Mutations in an antibody Fv modelled against a bacterial VOC domain-containing protein

The target was a bacterial VOC domain-containing protein: MNPFSHIDLRVTSLEKVLPFYEKFLPELGFTKTYHSTNWKVFAAEGTLPSVAYFAITEDVSHSPNQNLIGFWVKDRIEVDRLSQLIKEIGGRITSGPQQFPISPTYYAVYFEDPCGNQYEIVHRLN

The starting Fv, numbered sequentially along each chain, was: VH: QVQLVQSGAEVKKPGASVKVSCKAFGYTSPYTLIHWVRQAPGQGLEWVGWIFPFRGNTKYAQKFQGRVTMTRDTSISTAYMELSRLRSDDTAVYYCARTGIINNNYPMAVWGQGTMVTVSS VL: DIQMTQSPSSVSASVGDRVTIACRASQDVDDKLNWYQQRPGKAPQLLIYAADKLQSGVPSRFSGSGSGTDFTLTINSLQPEDFATYYCQQGDNWTFTFGGGTKLEIK

Backbone model:
Amino acid sequence: MNPFSHIDLRVTSLEKVLPFYEKFLPELGFTKTYHSTNWKVFAAEGTLPSVAYFAITEDVSHSPNQNLIGFWVKDRIEVDRLSQLIKEIGGRITSGPQQFPISPTYYAVYFEDPCGNQYEIVHRLN
Amino acid sequence: QVQLVQSGAEVKKPGASVKVSCKAFGYTSPYTLIHWVRQAPGQGLEWVGWIFPFRGNTKYAQKFQGRVTMTRDTSISTAYMELSRLRSDDTAVYYCARTGIINNNYPMAVWGQGTMVTVSS
Amino acid sequence: DIQMTQSPSSVSASVGDRVTIACRASQDVDDKLNWYQQRPGKAPQLLIYAADKLQSGVPSRFSGSGSGTDFTLTINSLQPEDFATYYCQQGDNWTFTFGGGTKLEIK
Repeated sequence: MNPFSHIDLRVTSLEKVLPFYEKFLPELGFTKTYHSTNWKVFAAEGTLPSVAYFAITEDVSHSPNQNLIGFWVKDRIEVDRLSQLIKEIGGRITSGPQQFPISPTYYAVYFEDPCGNQYEIVHRLN
Repeated sequence: QVQLVQSGAEVKKPGASVKVSCKAFGYTSPYTLIHWVRQAPGQGLEWVGWIFPFRGNTKYAQKFQGRVTMTRDTSISTAYMELSRLRSDDTAVYYCARTGIINNNYPMAVWGQGTMVTVSS
Repeated sequence: DIQMTQSPSSVSASVGDRVTIACRASQDVDDKLNWYQQRPGKAPQLLIYAADKLQSGVPSRFSGSGSGTDFTLTINSLQPEDFATYYCQQGDNWTFTFGGGTKLEIK
């Protein structure tokens, strides 16, 4: 069982980032949404307790830091495809897509959401 | 434009350690490799290892495993190579070299001036 | 470990000559092969990366070719400043190995 139940990320402006996340997170399988005044949740489909979710909560005092969230994808083609999507939907590519010298098969792209929060999409076999 | 400036020459006795620094001036990226390469007098180039500044992970040539440690301080754009248990055949010029912002090959596009390390009894 | 065999170990040639230097890898390294020039008393300089791509600022008389295990550096119309030692270097699987070098002497 995957030990990660959820991520609860702070963003400086929910309004600024929502167009990005509404297009991005469903591509990773977070297709069910819930919302309130200052947060939005993107949940995977499935049967509890194996249903993860990604929540974004507005905090105007938040500023980006060195924390980074990485997502698995099934192959290098998916890394490339999502890299193009990220550019189209308002993300900022900071490096890649390419092999990186982290492990022999580590293929990734590094990027930021519209508020500067850091991410990677990775395919790796080791 | 990036320039790499290395620390000065060192004279050491067998069994000692040496730590060479490599400071980058100009724009740098943590997504490049910093290589260390040595050249004994009259000999060819020999790869010692690299550090990947983004993660701080390293890879060393098998010959140097257990004797070399590479580190970095990204706040001052400086990489370090420390070689321990020195012997006379470690006498060489030690170069740092940085990759450019190019593809998967990570070529050694920019080189430091070299640091002479002499090991003699 | 991947071994790089470079030949010849030295060559004498005249200004204007075409010089070819060979490099062979002990296993397939795809296009992960670079060439460097080192003039006496100087640090090496990158000439060619990814087997056949010319580094910025390098004269067009230099060219590289090959893939897999067999690679070639060619210098067309040799110039006096080309007196130097040339090294190939593979970088497959984030492990790096230099060839033994080729010393080019101008007659």

All structures and outcomes here were computed, and none was tested by experiment.

Trial 1 made VH I102T in CDR-H3, where the isoleucine had no stable contact with the target. The modelled interaction got stronger, and the variant became the current lead. The threonine only grazed target Gly96, and VH Tyr106 lost a hydrogen bond to target Gln98, so the contacts did not explain the gain.

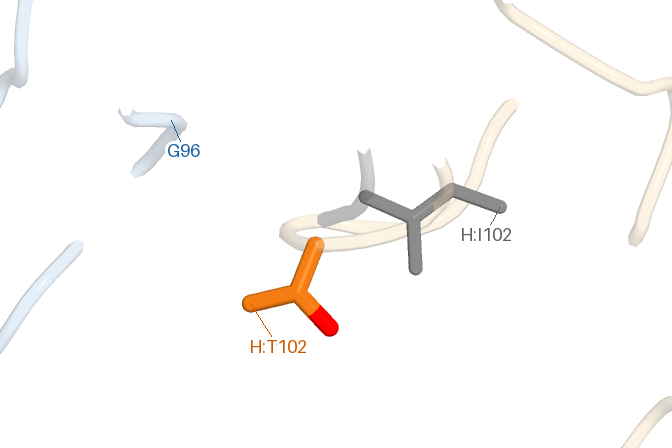
VH I102T beside target Gly96, with the old side chain in gray, the new one in orange and the target in blue. Throughout, dashed lines are the polar contacts of just the one model drawn; the text follows the consensus of the predictions, so the two can differ.

Trial 2 introduced VH R55L in CDR-H2, replacing an arginine that lay against target Ile102. This variant was expected to be a much weaker binder and was dropped. It could not be placed reliably on the target. Leucine would ordinarily suit an isoleucine neighbour, so the arginine probably supplied something more, such as reach or charge.

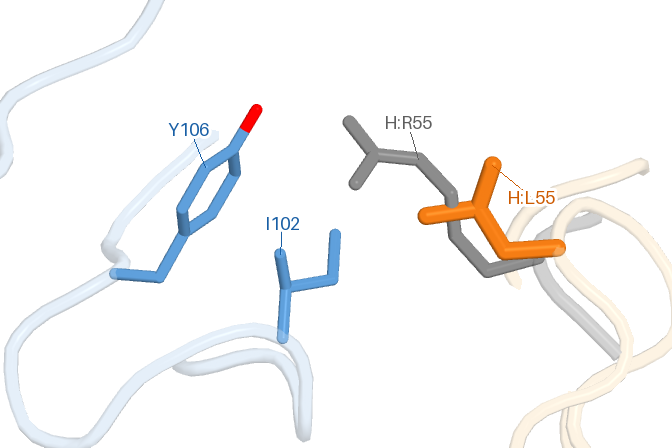
VH R55L overlaid on the current lead's pose, with target Ile102 and Tyr106.

Trial 3 combined VH N103H + VL W94F. The CDR-H3 asparagine had brushed target Gln98, while the CDR-L3 tryptophan rested on target Gln99, Phe100 and Pro101. The pair was predicted to be beneficial, and both mutations joined VH I102T in the current lead. Each new side chain kept its predecessor's contacts. VH Tyr106 regained its hydrogen bond to target Gln98, and VH Ile101 lost a backbone hydrogen bond with target Gly96. The smaller ring may have fitted the target loop more comfortably, but neither mutation could be credited alone.

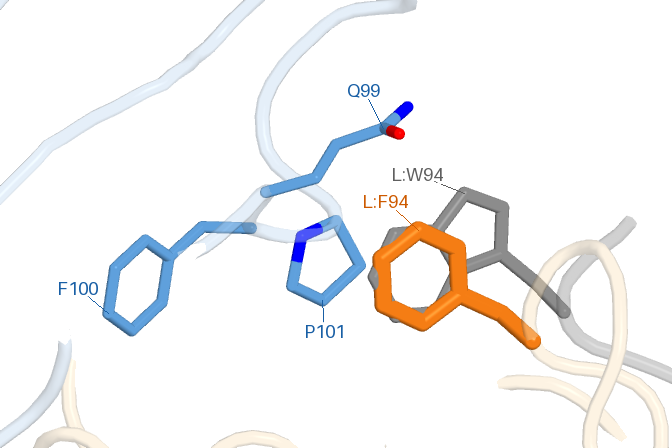
VL W94F with target Gln99, Phe100 and Pro101.

In trial 4, VH Y106A replaced the CDR-H3 tyrosine that leaned on target Gln98 and hydrogen-bonded both to it and to the backbone of target Gln99. The modelled interaction became far weaker, and the tyrosine stayed. No dependable pose emerged. An alanine side chain cannot form hydrogen bonds, so losing the polar link to this loop was a likely cause.

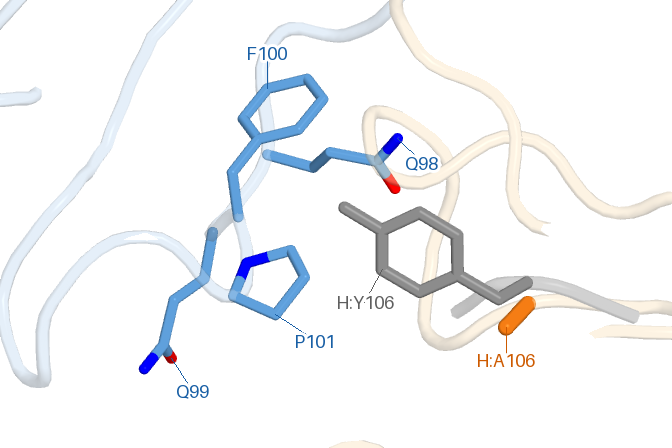
VH Y106A overlaid on the current lead's pose, with target Gln98, Gln99, Phe100 and Pro101.

Trial 5 tested VH Y31L in CDR-H1. The tyrosine sat against target Leu68 and Tyr110 and hydrogen-bonded to target Gln118, while its backbone bonded to target Ser95. The mutation was predicted to be strongly deleterious and was not kept. The pose was too uncertain to read contacts from. Leucine preserved hydrophobicity but offered neither a flat ring nor a hydroxyl, and either could have mattered on this partly polar surface.

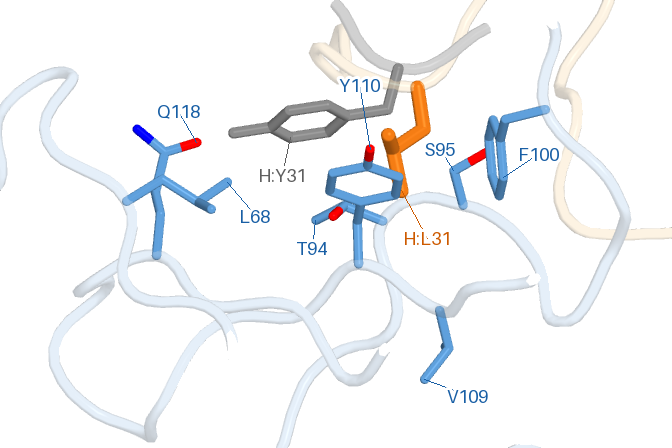
VH Y31L overlaid on the current lead's pose, with target residues including Leu68, Ser95, Tyr110 and Gln118.

Trial 6, VH Y106D, put an acid in place of the tyrosine that engaged target Gln98 and the Gln99 backbone. The variant was expected to be a weaker binder, leaving the current lead unchanged. The aspartate made no lasting contact with the target, and VH Phe52 came away from target Pro101. A short carboxylate, which cannot donate a hydrogen bond and is costly to remove from water, was presumably a poor partner for this loop.

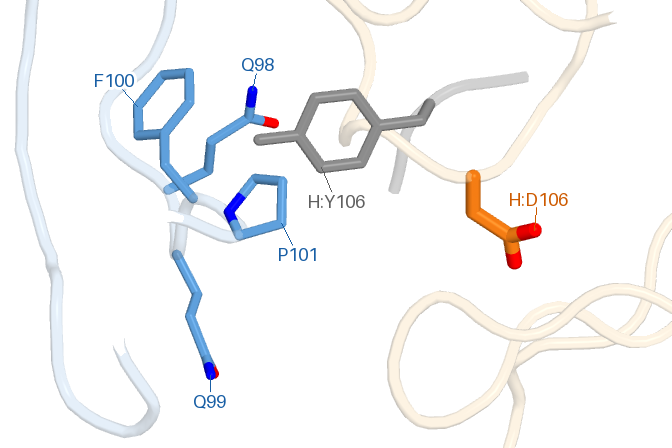
VH Y106D with target Gln98, Gln99, Phe100 and Pro101.

With VL F94Y, trial 7 added a hydroxyl to the ring covering target Gln99, Phe100 and Pro101. The modelled interaction weakened sharply, so phenylalanine was retained. There was no trustworthy pose to inspect. Since the larger tryptophan had been accommodated here, bulk alone seemed an unlikely cause. More plausibly, a polar group at the ring's tip lacked room or a partner.

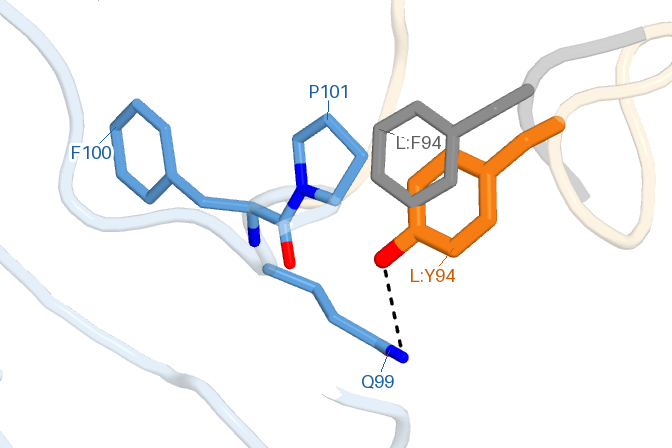
VL F94Y with target Gln99, Phe100 and Pro101.

Trial 8 made VL F94Q, exchanging the same ring on target Gln99, Phe100 and Pro101 for a flexible amide. A much weaker binder was expected, and the mutation was discarded. The complex could not be modelled with confidence. Glutamine probably could not replace the broad nonpolar face that an aromatic ring presents to proline and phenylalanine.

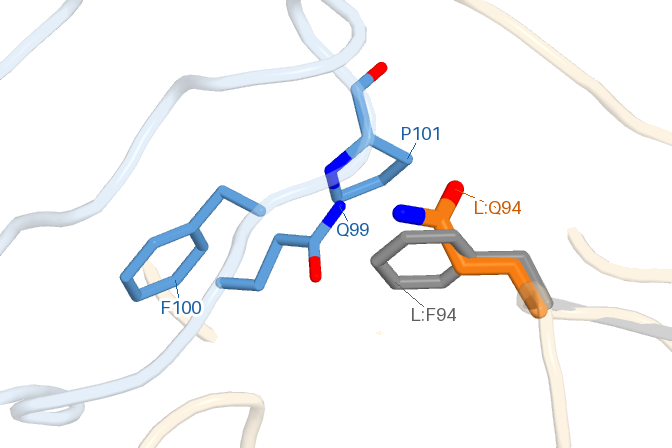
VL F94Q overlaid on the current lead's pose, with target Gln99, Phe100 and Pro101.

In trial 9, VH R55S put a small polar residue where the arginine had touched target Ile102. This was predicted to be highly deleterious, and the current lead stood. As with leucine, no convincing pose was found. Together the two substitutions suggested a need for arginine's length or its charged end, although its modest contact did not account for so large an effect.

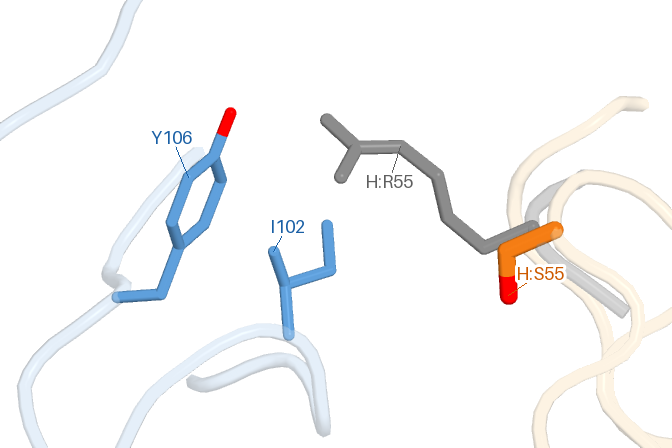
VH R55S overlaid on the current lead's pose, with target Ile102 and Tyr106.

Trial 10 introduced VH F52Y in CDR-H2, where the phenylalanine nestled against target Phe100, Pro101 and Ile102. The modelled interaction got much weaker, and the variant was set aside. Yet the tyrosine kept that packing and added a hydrogen bond to target Tyr110, while VH Tyr106 gained contact with target Gln99. The contacts therefore did not explain the loss. Burying the hydroxyl may have cost more than its new bond returned.

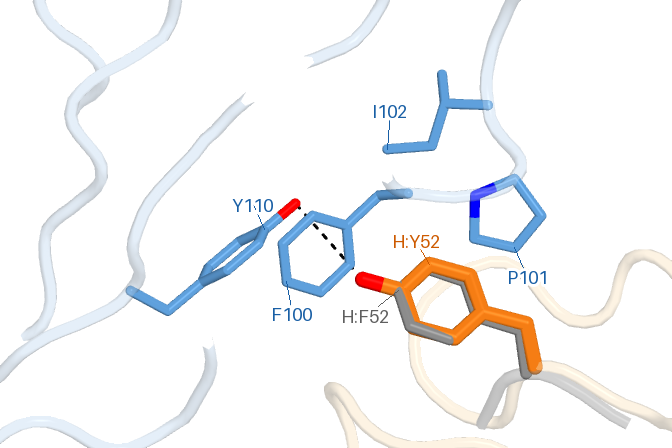
VH F52Y with target Phe100, Pro101, Ile102 and Tyr110.

Trial 11 tested VH Y106N, a small neutral amide for the tyrosine bonded to target Gln98 and the Gln99 backbone. The mutation was predicted to be roughly neutral, and the current lead kept its tyrosine. Asparagine preserved the hydrogen bond to target Gln98 but lost the packing and the backbone bond, and VH Phe52 no longer touched target Pro101. Set beside alanine and aspartate, this suggested that bonding to target Gln98 mattered more than the ring itself.

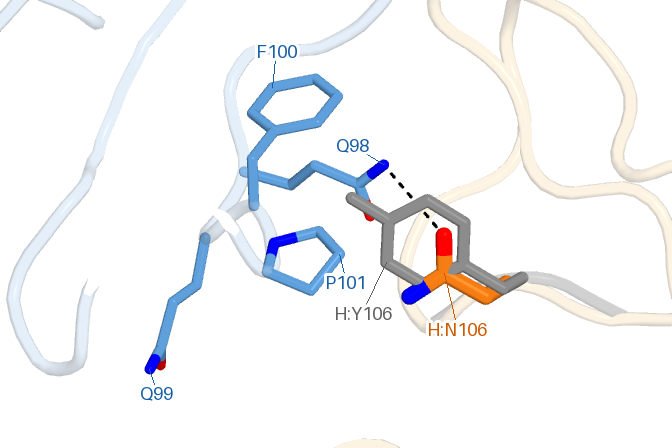
VH Y106N with target Gln98, Gln99, Phe100 and Pro101.

Trial 12, VL F94L, placed an aliphatic side chain where the ring met target Gln99, Phe100 and Pro101. The variant was expected to be a far weaker binder and went no further. Leucine reached only target Pro101, and VH Tyr31 lost its hydrogen bond to target Gln118. Hydrophobicity alone was apparently insufficient without an aromatic surface wide enough to span the loop.

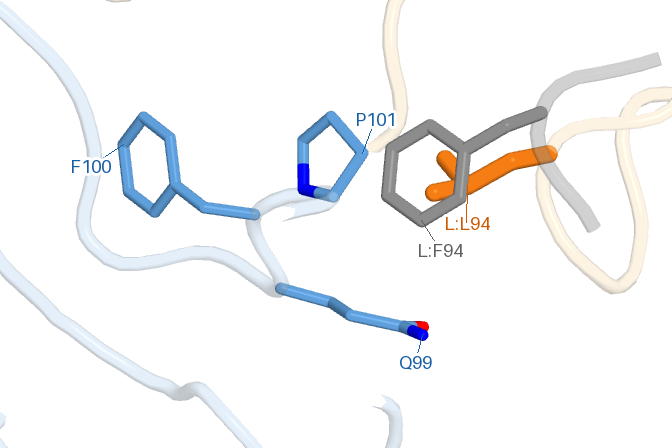
VL F94L with target Gln99, Phe100 and Pro101.

Trial 13 made VH P30R in CDR-H1, at a proline with no persistent target contact. The modelled interaction grew stronger, and the mutation was carried into the current lead. The arginine lay along target Gln66, hydrogen-bonded to its side chain and backbone, and also bonded to target Gln118. Its length and hydrogen-bond donors probably extended the interface to a polar patch that proline could not use.

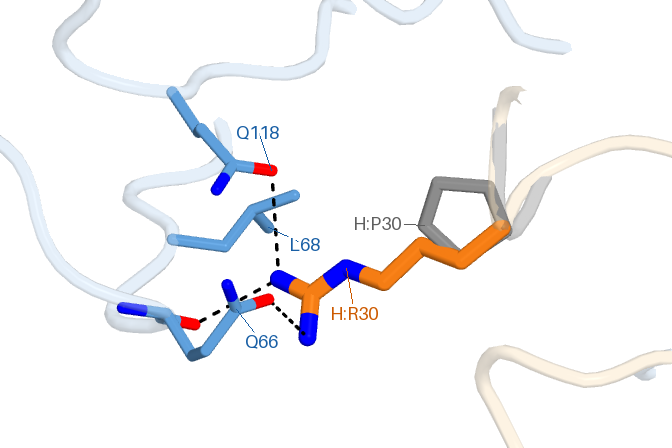
VH P30R with target Gln66, Leu68 and Gln118.

Trial 14 paired VH R30K + VH F52E, changing the arginine bonded to target Gln66 and Gln118 and the ring against target Phe100, Pro101 and Ile102. The combination was predicted to be severely deleterious, and neither mutation was kept. It gave no reliable pose. Glutamate would have brought charge to a hydrophobic patch, and lysine might not have reproduced arginine's hydrogen bonds, but their effects could not be separated.

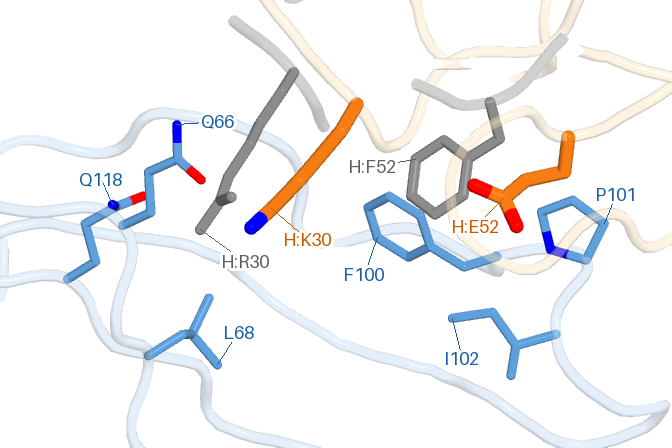
VH R30K + VH F52E with target Gln66, Leu68, Phe100, Pro101, Ile102 and Gln118.

The best design overall came from trial 13 and carried VH P30R + VH I102T + VH N103H + VL W94F. Its interface was modelled with confidence, and it was expected to be a much stronger binder than the starting Fv.

Its sequence was: VH: QVQLVQSGAEVKKPGASVKVSCKAFGYTSRYTLIHWVRQAPGQGLEWVGWIFPFRGNTKYAQKFQGRVTMTRDTSISTAYMELSRLRSDDTAVYYCARTGITHNNYPMAVWGQGTMVTVSS VL: DIQMTQSPSSVSASVGDRVTIACRASQDVDDKLNWYQQRPGKAPQLLIYAADKLQSGVPSRFSGSGSGTDFTLTINSLQPEDFATYYCQQGDNFTFTFGGGTKLEIK

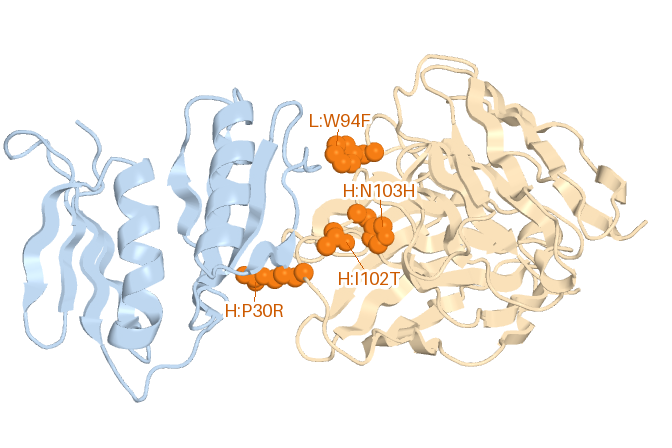
The whole final complex, with the target in pale blue, the binder in pale orange and the side chains that differ from the start as orange spheres.

The predictions favored aromatic, largely nonpolar surfaces around the target loop from Gln99 to Ile102. That meant phenylalanine at VH 52 and VL 94, flanked by arginine at VH 55. VH Trp50 and VH Asn57 also met target Pro101 but were never varied. At VH 106, the preference was for a neutral side chain able to hydrogen-bond to target Gln98, either tyrosine or asparagine. In CDR-H1, the models favored tyrosine at VH 31 against target Leu68 and Tyr110, and arginine at VH 30 reaching target Gln66 and Gln118.

They disfavored adding a hydroxyl to either phenylalanine, using leucine at VH 31 or VL 94, placing glutamine at VL 94, trading VH Arg55 for a shorter uncharged residue, and putting alanine or aspartate at VH 106. Even conservative changes at the centre of this interface often carried a large predicted cost, whereas both single mutations predicted to be beneficial fell at positions that had not been engaging the target.